# Redesigning a minibinder for 7,8-dihydroneopterin aldolase

The target was 7,8-dihydroneopterin aldolase from a Chthoniobacterales bacterium.

Target sequence: MSHPAEIGDAIHIQDLELAGRVGVPDEERAKPQRLTLSITIWPSGGFRQLDDELGKTVNYAEVCREVKHFVSGRTDRLIETLAEEIAAELLRRFPIAQVRLELRKFVLPDAKHVAVRITRPPAKK

Starting binder: NNYSSDRDAFNVLLLQPLEDGKVKVLVFFMRRKNGRWEVDEDEMVIDANDPDRREKILKMLEEIGGGYEKEVQAALDVIMEYLEEVRRAQ

Folding the sequences together gives this model.
């Protein structure tokens, strides 16, 4: 078994809309820009508490609210930094064994987006 | 009107591995209408090795997410990636 968390019980939130002040140039950080975030969570203890229903709507709704709040208070230069800090905040606030994030920024004319994809804690061999 | 007209939609997926390469997939298609969140949900058990898995999953997603083609495709991609991870772990 290469990664119990990666193939265990998972909650995935797709394309959460965010507004963030991020970028290396000061002018890029002066105004919020559109970001999207996809989040995969492997809960500590799995789905034991869901009992065949949308169990804790509050749990993933709380994750979405926390991320939006957290991002709104930041002015990081690099989306890599923002992604790292979001992952750390989620691991701190929620009973999460592992989280995977894909954070997307839409600033290049010749690409759909630039993305950072991280898993925390990192995968081990 | 800049307040009441914004429509938010996103997917929440619950993915639970079962025995023999099967995965229970719960999809909650979340839409905000008139200031309230509405949820359409469905579930299936899919065999990660089923040659028709993509078609079966897409059919379910289209039934609950009709009209939201990009969200349907995004959910399909996530589920297919998860199934591939399950296949690799076998």
């Amino acid at each position: 078994m290469s990664h119990p968390a990666e193939i265990g019980d998972a909650i995935h939130i797709q394309d959460l809309e965010l507004a963030g002040r991020v970028g290396v140039p000061d002018e890029e950080r002066a105004k919020p820009q559109r970001l999207t975030l996809s989040i995969t969570i492997w809960p500590s203890g799995g789905f034991r508490q869901l009992d065949d229903e949308l169990g804790k709507t509050v749990n993933y709704a709380e994750v979405c609210r926390e991320v939006k709040h957290f991002v709104s208070g930041r002015t990081d230069r690099l989306i890599e930094t923002l992604a790292e800090e979001i992952a750390a905040e989620l691991l701190r606030r929620f009973p999460i064994a592992q989280v995977r994030l894909e954070l997307r920024k839409f600033v290049l004319p010749d690409a759909k987006h630039v993305a950072v994809r991280i898993t925390r804690p990192p995968a081990k061999k | 009107n800049n307040y009441s007209s914004d429509r938010d939609a996103f997917n929440v997926l619950l993915l639970q591995p079962l025995e023999d390469g099967k995965v229970k997939v719960l999809v909650f298609f979340m839409r905000r209408k008139n200031g309230r969140w509405e949820v359409d949900e469905d579930e299936m058990v899919i065999d990660a090795n089923d040659p028709d898995r993509r078609e079966k999953i897409l059919k379910m997603l289209e039934e609950i997410g009709g009209g939201y083609e990009k969200e349907v495709q995004a959910a399909l991609d996530v589920i297919m990636e998860y199934l591939e991870e399950v296949r690799r772990a076998q």

All structures and outcomes here were computed rather than measured, and real binding may differ.

## Step 1: L15F

Binding-wise, the L15F variant was predicted to be improved. Leu15, on the binder's first strand, had met the target's Ala10 through a backbone hydrogen bond alone. Phenylalanine kept that bond and also rested against Ala10, probably because a broad ring can cover surface that a small alanine leaves exposed. The binder's Arg7 also gained contact with the target's Glu17. This variant became the working design.

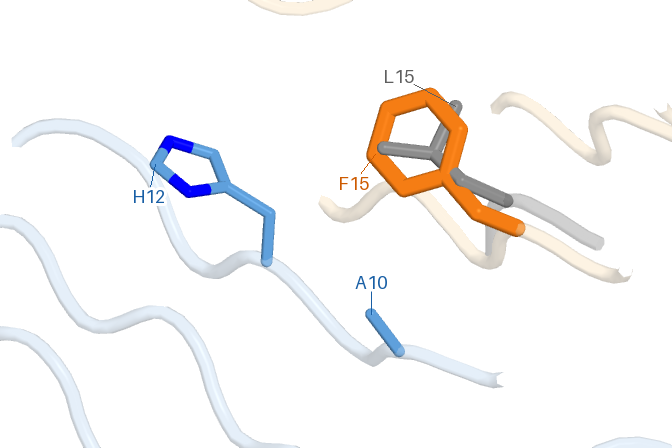
L15F, with the old side chain in gray, the new one in orange, and the target's Ala10 and His12 in blue. In every panel, a dashed line is a polar contact in that particular model; a bond that most other predictions lack is treated as absent in the text.

## Step 2: L13E and K24Q

Introduced together, L13E and K24Q were a major setback for predicted binding. Like the leucine before it, the binder's Glu13 lay against the target's His12 and bonded to its backbone. Position 24, on the second strand, had no lasting target contact either way. However, the binder shifted, and its Arg7, Phe15 and Pro17 all lost contacts. A charge may fit poorly beside His12, but the two replacements could not be separated. Both were dropped.

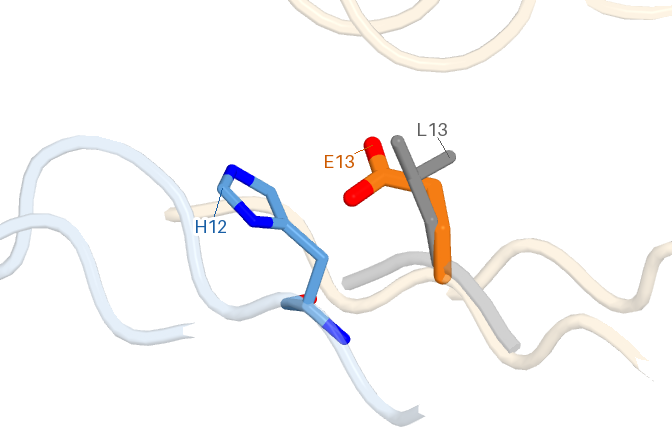
L13E beside the target's His12.

## Step 3: N1Y and K24P

Applied to this binder, N1Y and K24P were predicted to be severely detrimental. The binder's terminal Asn1 had only grazed the target's Lys31, and its Lys24 had no regular partner, yet the variant could not be reliably placed on the target. Proline lacks the backbone NH used in strand pairing, so it may have disturbed the binder's own sheet, although the tyrosine could not be cleared. Neither was kept.

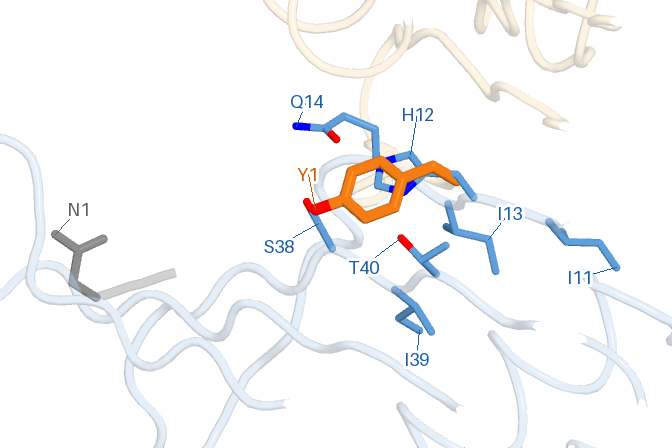
N1Y, with the variant laid onto the earlier pose, near target residues including Ile11 to Gln14.

## Step 4: P17K and E81N

Introduced into the working design, P17K and E81N produced essentially no net change in predicted binding. The binder's Pro17 had sat against Gly8 and Asp9 in a target loop, whereas lysine leaned on Ile7 and made a backbone hydrogen bond to Asp9. On the binder's second helix, Asn81 gave up the salt bridges that glutamate had made with the target's Arg100 and Arg117. Gains may have offset losses, or those bridges may have mattered little. The working design stayed as it was.

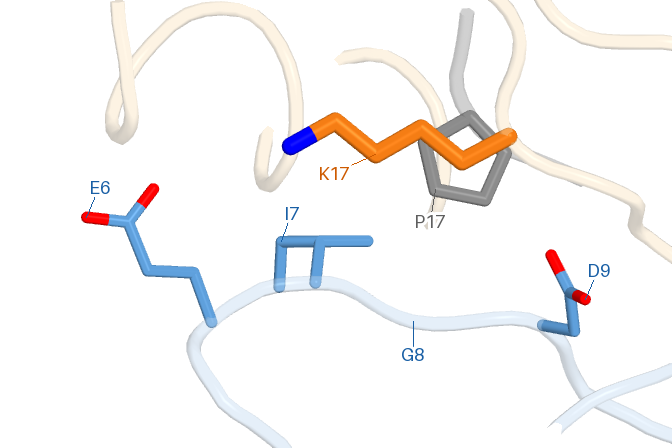
P17K beside the target's Glu6, Ile7, Gly8 and Asp9.

## Step 5: Q16R and V78E

For binding, the variant with Q16R and V78E was predicted to be impaired. The binder's Gln16 had only brushed the target's Asp9 and Phe47. Arginine touched both and Leu50, forming a salt bridge to Asp9 and a hydrogen bond to the Phe47 backbone. The binder's Glu78 retained valine's contact with the target's His12 and added a hydrogen bond, while its Pro17 lost touch with Asp9. New polar bonds do not always repay the cost of stripping water from charged groups, which may explain the result. The pair was rejected.

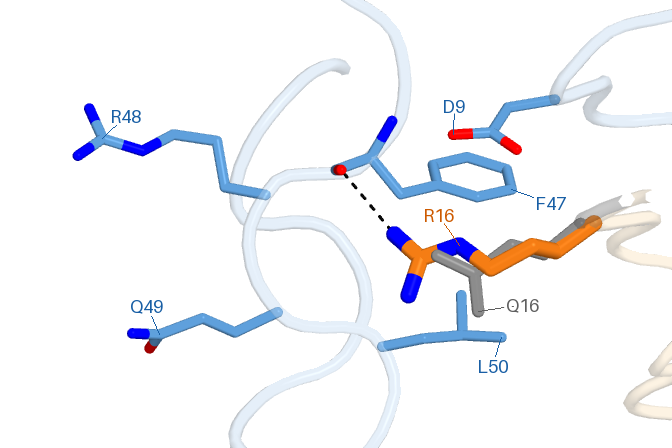
Q16R among the target's Asp9, Phe47, Arg48, Gln49 and Leu50.

## Step 6: L13M

Introduced alone, L13M was a neutral change for predicted binding. Methionine preserved both leucine's backbone hydrogen bond to the target's His12 and its side-chain contact there. The two residues are nonpolar and similar in size, so they plausibly did the same job. The working design retained leucine.

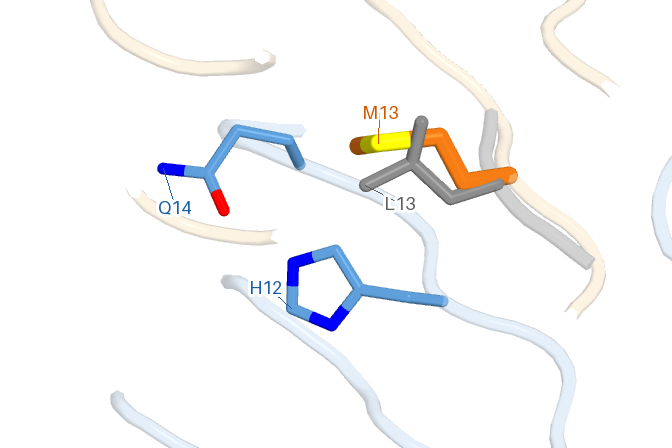
L13M near the target's His12 and Gln14.

## Step 7: Q16Y

Applied to the working design, Q16Y was predicted to be strongly detrimental to binding. Glutamine had lightly touched the target's Asp9 and Phe47, and tyrosine kept only the faint contact with Asp9. Its long, rigid side chain may have fitted this space badly, but the contacts alone did not explain so large a loss. It was discarded.

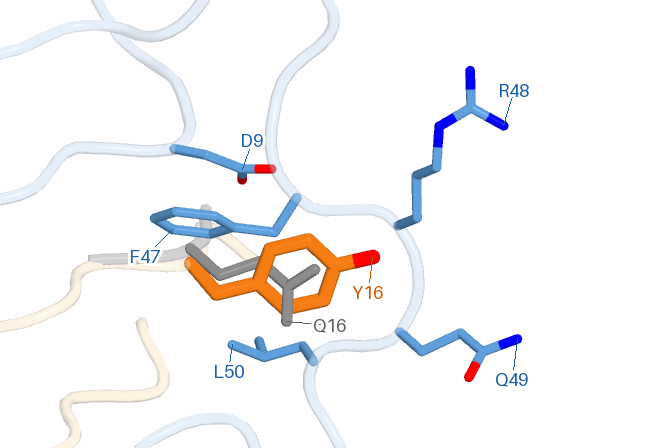
Q16Y near the target's Asp9 and Phe47 to Leu50.

## Step 8: L13V and Q16K

Together, L13V and Q16K produced no appreciable change in computed binding. The binder's shorter Val13 held the backbone bond to the target's His12 but lost leucine's side-chain contact. In place of glutamine's glancing contacts, the binder's Lys16 formed a salt bridge with the target's Asp9 and lay against Leu50. A gain at one position may have balanced a loss at the other. Neither was carried forward.

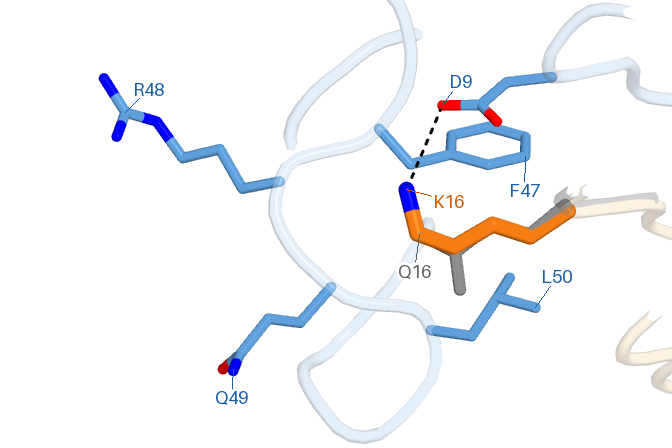
Q16K with the target's Asp9, Phe47, Arg48, Gln49 and Leu50.

## Step 9: L13M and Q16H

In binding terms, the variant with L13M and Q16H was predicted to be improved. The binder's Met13 again reproduced leucine's contacts with the target's His12. Where glutamine had made only light contact, the binder's His16 hydrogen-bonded to the target's Asp9 and settled against Leu50. The binder's Tyr3 also reached the target's Ala19.

Because L13M alone had been neutral, histidine was the likelier source of the gain. Its compact ring offers both a hydrogen-bond donor and a flat face, which may suit a site bordered by acidic and hydrophobic residues. Both replacements entered the working design.

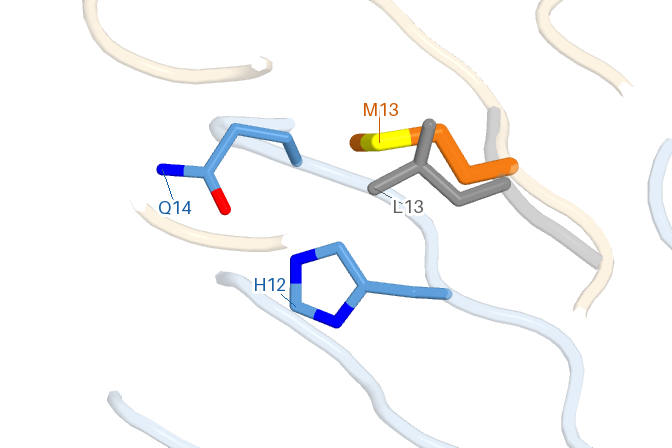
L13M alongside the target's His12 and Gln14.

## Step 10: A89T

Introduced into this binder, A89T was neutral for predicted binding. Near the end of the second helix, threonine touched the target's Ile7 just as alanine had. Elsewhere, the binder's Lys24 met the target's Leu50, while its Glu85 lost a salt bridge with the target's Arg100 and sat near the like-charged Glu6. The extra bulk brought no evident advantage, and alanine stayed.

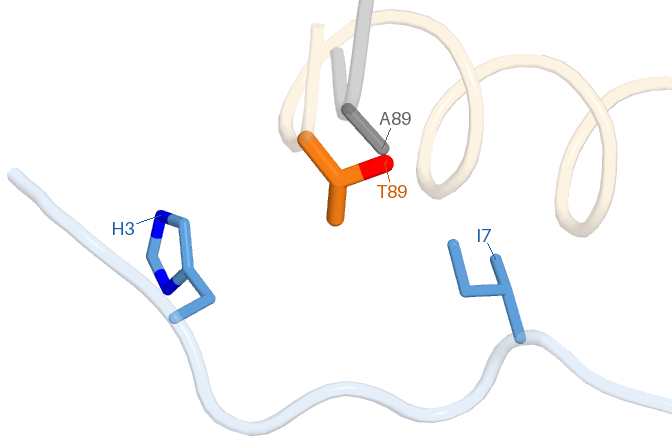
A89T near the target's His3 and Ile7.

## Step 11: R7W

R7W was predicted to be neutral for binding the target. In the binder's opening loop, Arg7 had both lain against the target's Glu17 and formed a salt bridge with it. Tryptophan preserved only the contact, suggesting that the charge was dispensable or that the larger ring compensated. The binder's Tyr3 left the target's Ala19, and its Glu85 again approached the target's Glu6. Arginine was retained.

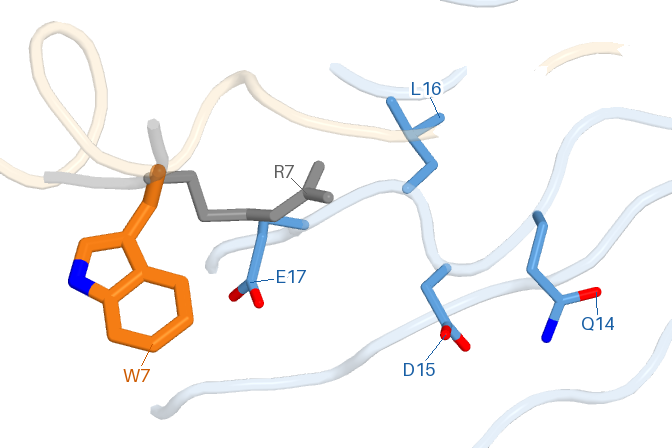
R7W beside the target's Gln14, Asp15, Leu16 and Glu17.

## Step 12: N1H

Introduced into the working design, N1H produced no net change in modelled binding. Neither asparagine nor histidine engaged the target consistently from the binder's tip. The contact between the binder's Tyr3 and the target's Ala19 disappeared again, apparently at little cost. The replacement was not adopted.

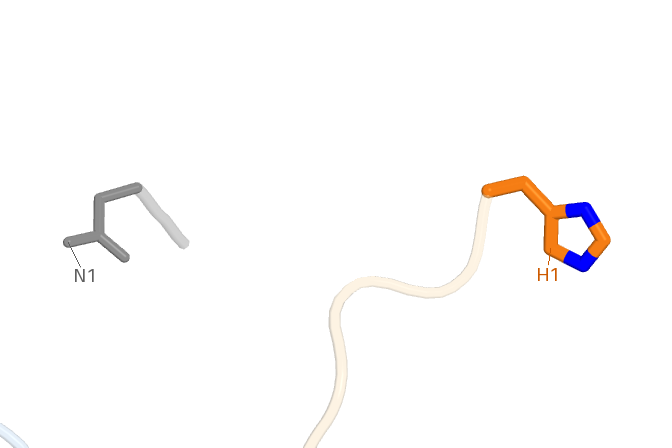
N1H, with the old binder laid onto the new pose and no target residue close enough to draw.

## Step 13: F15I

Binding-wise, the F15I variant was predicted to be impaired. Isoleucine maintained the backbone bond to the target's Ala10 but, like the original leucine, lacked the ring's contact with it. This supported the inference that hydrophobicity alone was not enough here. The binder's Asn11 gained contact with the target's Gln14, but its Arg7 lost the salt bridge to Glu17 and its Glu85 lay close to Glu6. Phenylalanine stayed.

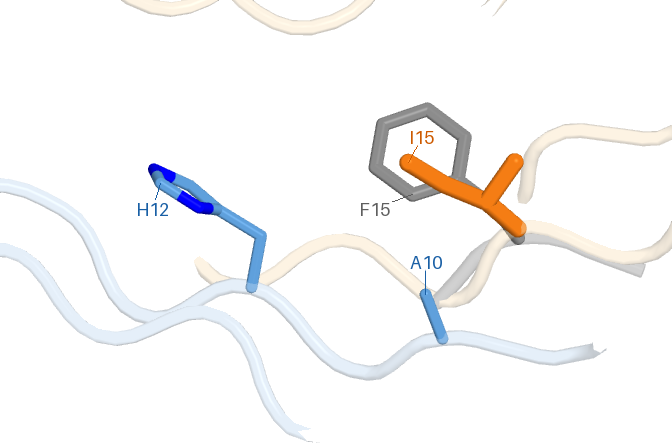
F15I near the target's Ala10 and His12.

## Step 14: S4D

Introduced into this binder, S4D made little difference to predicted binding. Neither serine nor aspartate at this loop position held on to the target. The binder's Arg7 lost its contact and salt bridge with the target's Glu17, a further hint that this pairing contributed little. The working design was unchanged.

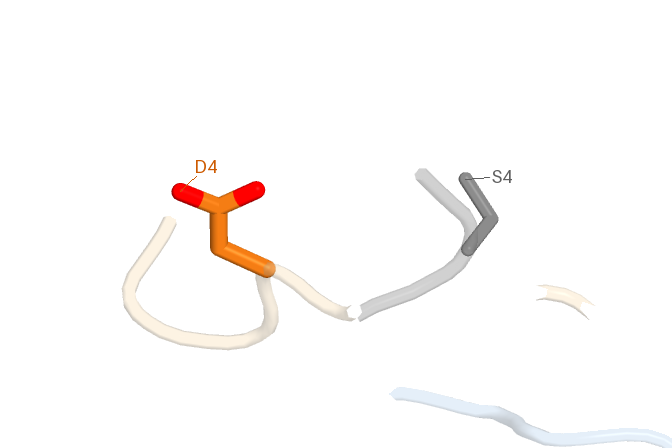
S4D, with the old binder laid onto the new pose and no target residue within drawing range.

## Step 15: Y3H and M13K

Applied together, Y3H and M13K were predicted to be highly detrimental to binding. The binder's Tyr3 had touched the target's Ala19, and its Met13 had paired with the target's His12, but the variant had no dependable bound position. The Tyr3 contact had vanished harmlessly before, and the other variant with a charge at position 13 had also fared badly. Lysine was therefore the stronger suspect, though it was never tested alone. Both replacements were dropped.

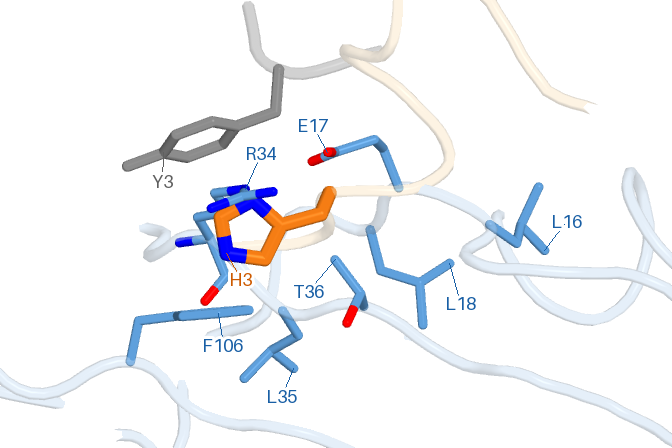
Y3H, with the variant laid onto the earlier pose, near target residues including Leu16 to Leu18 and Arg34 to Thr36.

## Step 16: E85S

Introduced into the working design, E85S produced a gain in predicted binding. Glu85, on the binder's second helix, had formed a salt bridge with the target's Arg100, whereas serine merely skimmed the target's Glu6 and Ile7. In several earlier variants the glutamate had sat close to Glu6, so relieving that repulsion may have outweighed losing the bridge. The replacement was kept.

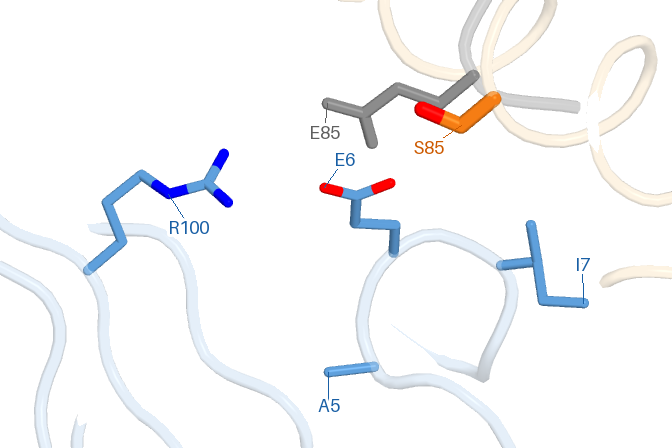
E85S near the target's Ala5, Glu6, Ile7 and Arg100.

## The final design

The best design carried L13M, L15F, Q16H and E85S. It was predicted to bind far better than the starting binder, with a confidently modelled interface.

Final binder: NNYSSDRDAFNVMLFHPLEDGKVKVLVFFMRRKNGRWEVDEDEMVIDANDPDRREKILKMLEEIGGGYEKEVQAALDVIMEYLESVRRAQ

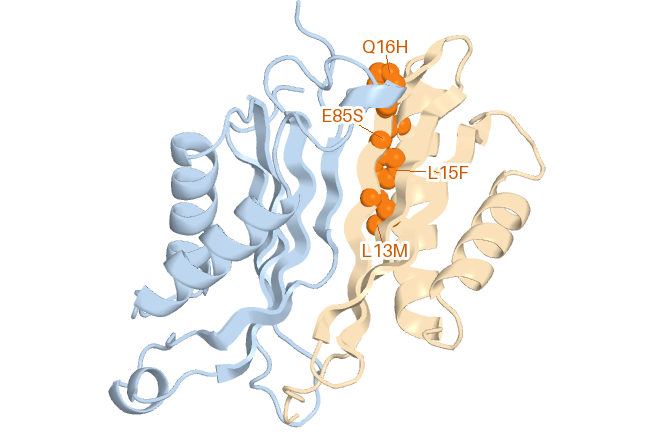
The final complex, with the target in pale blue, the binder in pale orange and the changed side chains as orange spheres.

## What this target wants from a binder

The predictions favor a binder strand paired with the target's, with backbone hydrogen bonds from binder positions 11, 13 and 15 to the target's Gln14, His12 and Ala10. They favor leucine or methionine at 13, phenylalanine at 15 to cover Ala10, and histidine at 16 to bond with Asp9 while touching Phe47, Leu50 and Leu54.

The binder's Phe10, Val12, Leu14 and Leu26 supplied hydrophobic contact with a target surface formed by Ile11, Ile13, Phe47, Leu54 and Tyr60, although none of the four was varied. On the binder's helix, Ala74 met the target's Gln14, Val78 met His12, and Tyr82, Val86 and Ala89 gathered around Ile7, with Tyr82 also bonding to the backbone of that loop. At binder position 85, the predictions favor a small, uncharged serine over glutamate.

They argue against tyrosine at binder position 16 and leucine or isoleucine at 15. Less certainly, since these came only in pairs, they discourage a charge at 13, proline at 24, and arginine at 16 combined with glutamate at 78. Single replacements in the binder's opening loop made little difference, and salt bridges were a poor guide to predicted binding.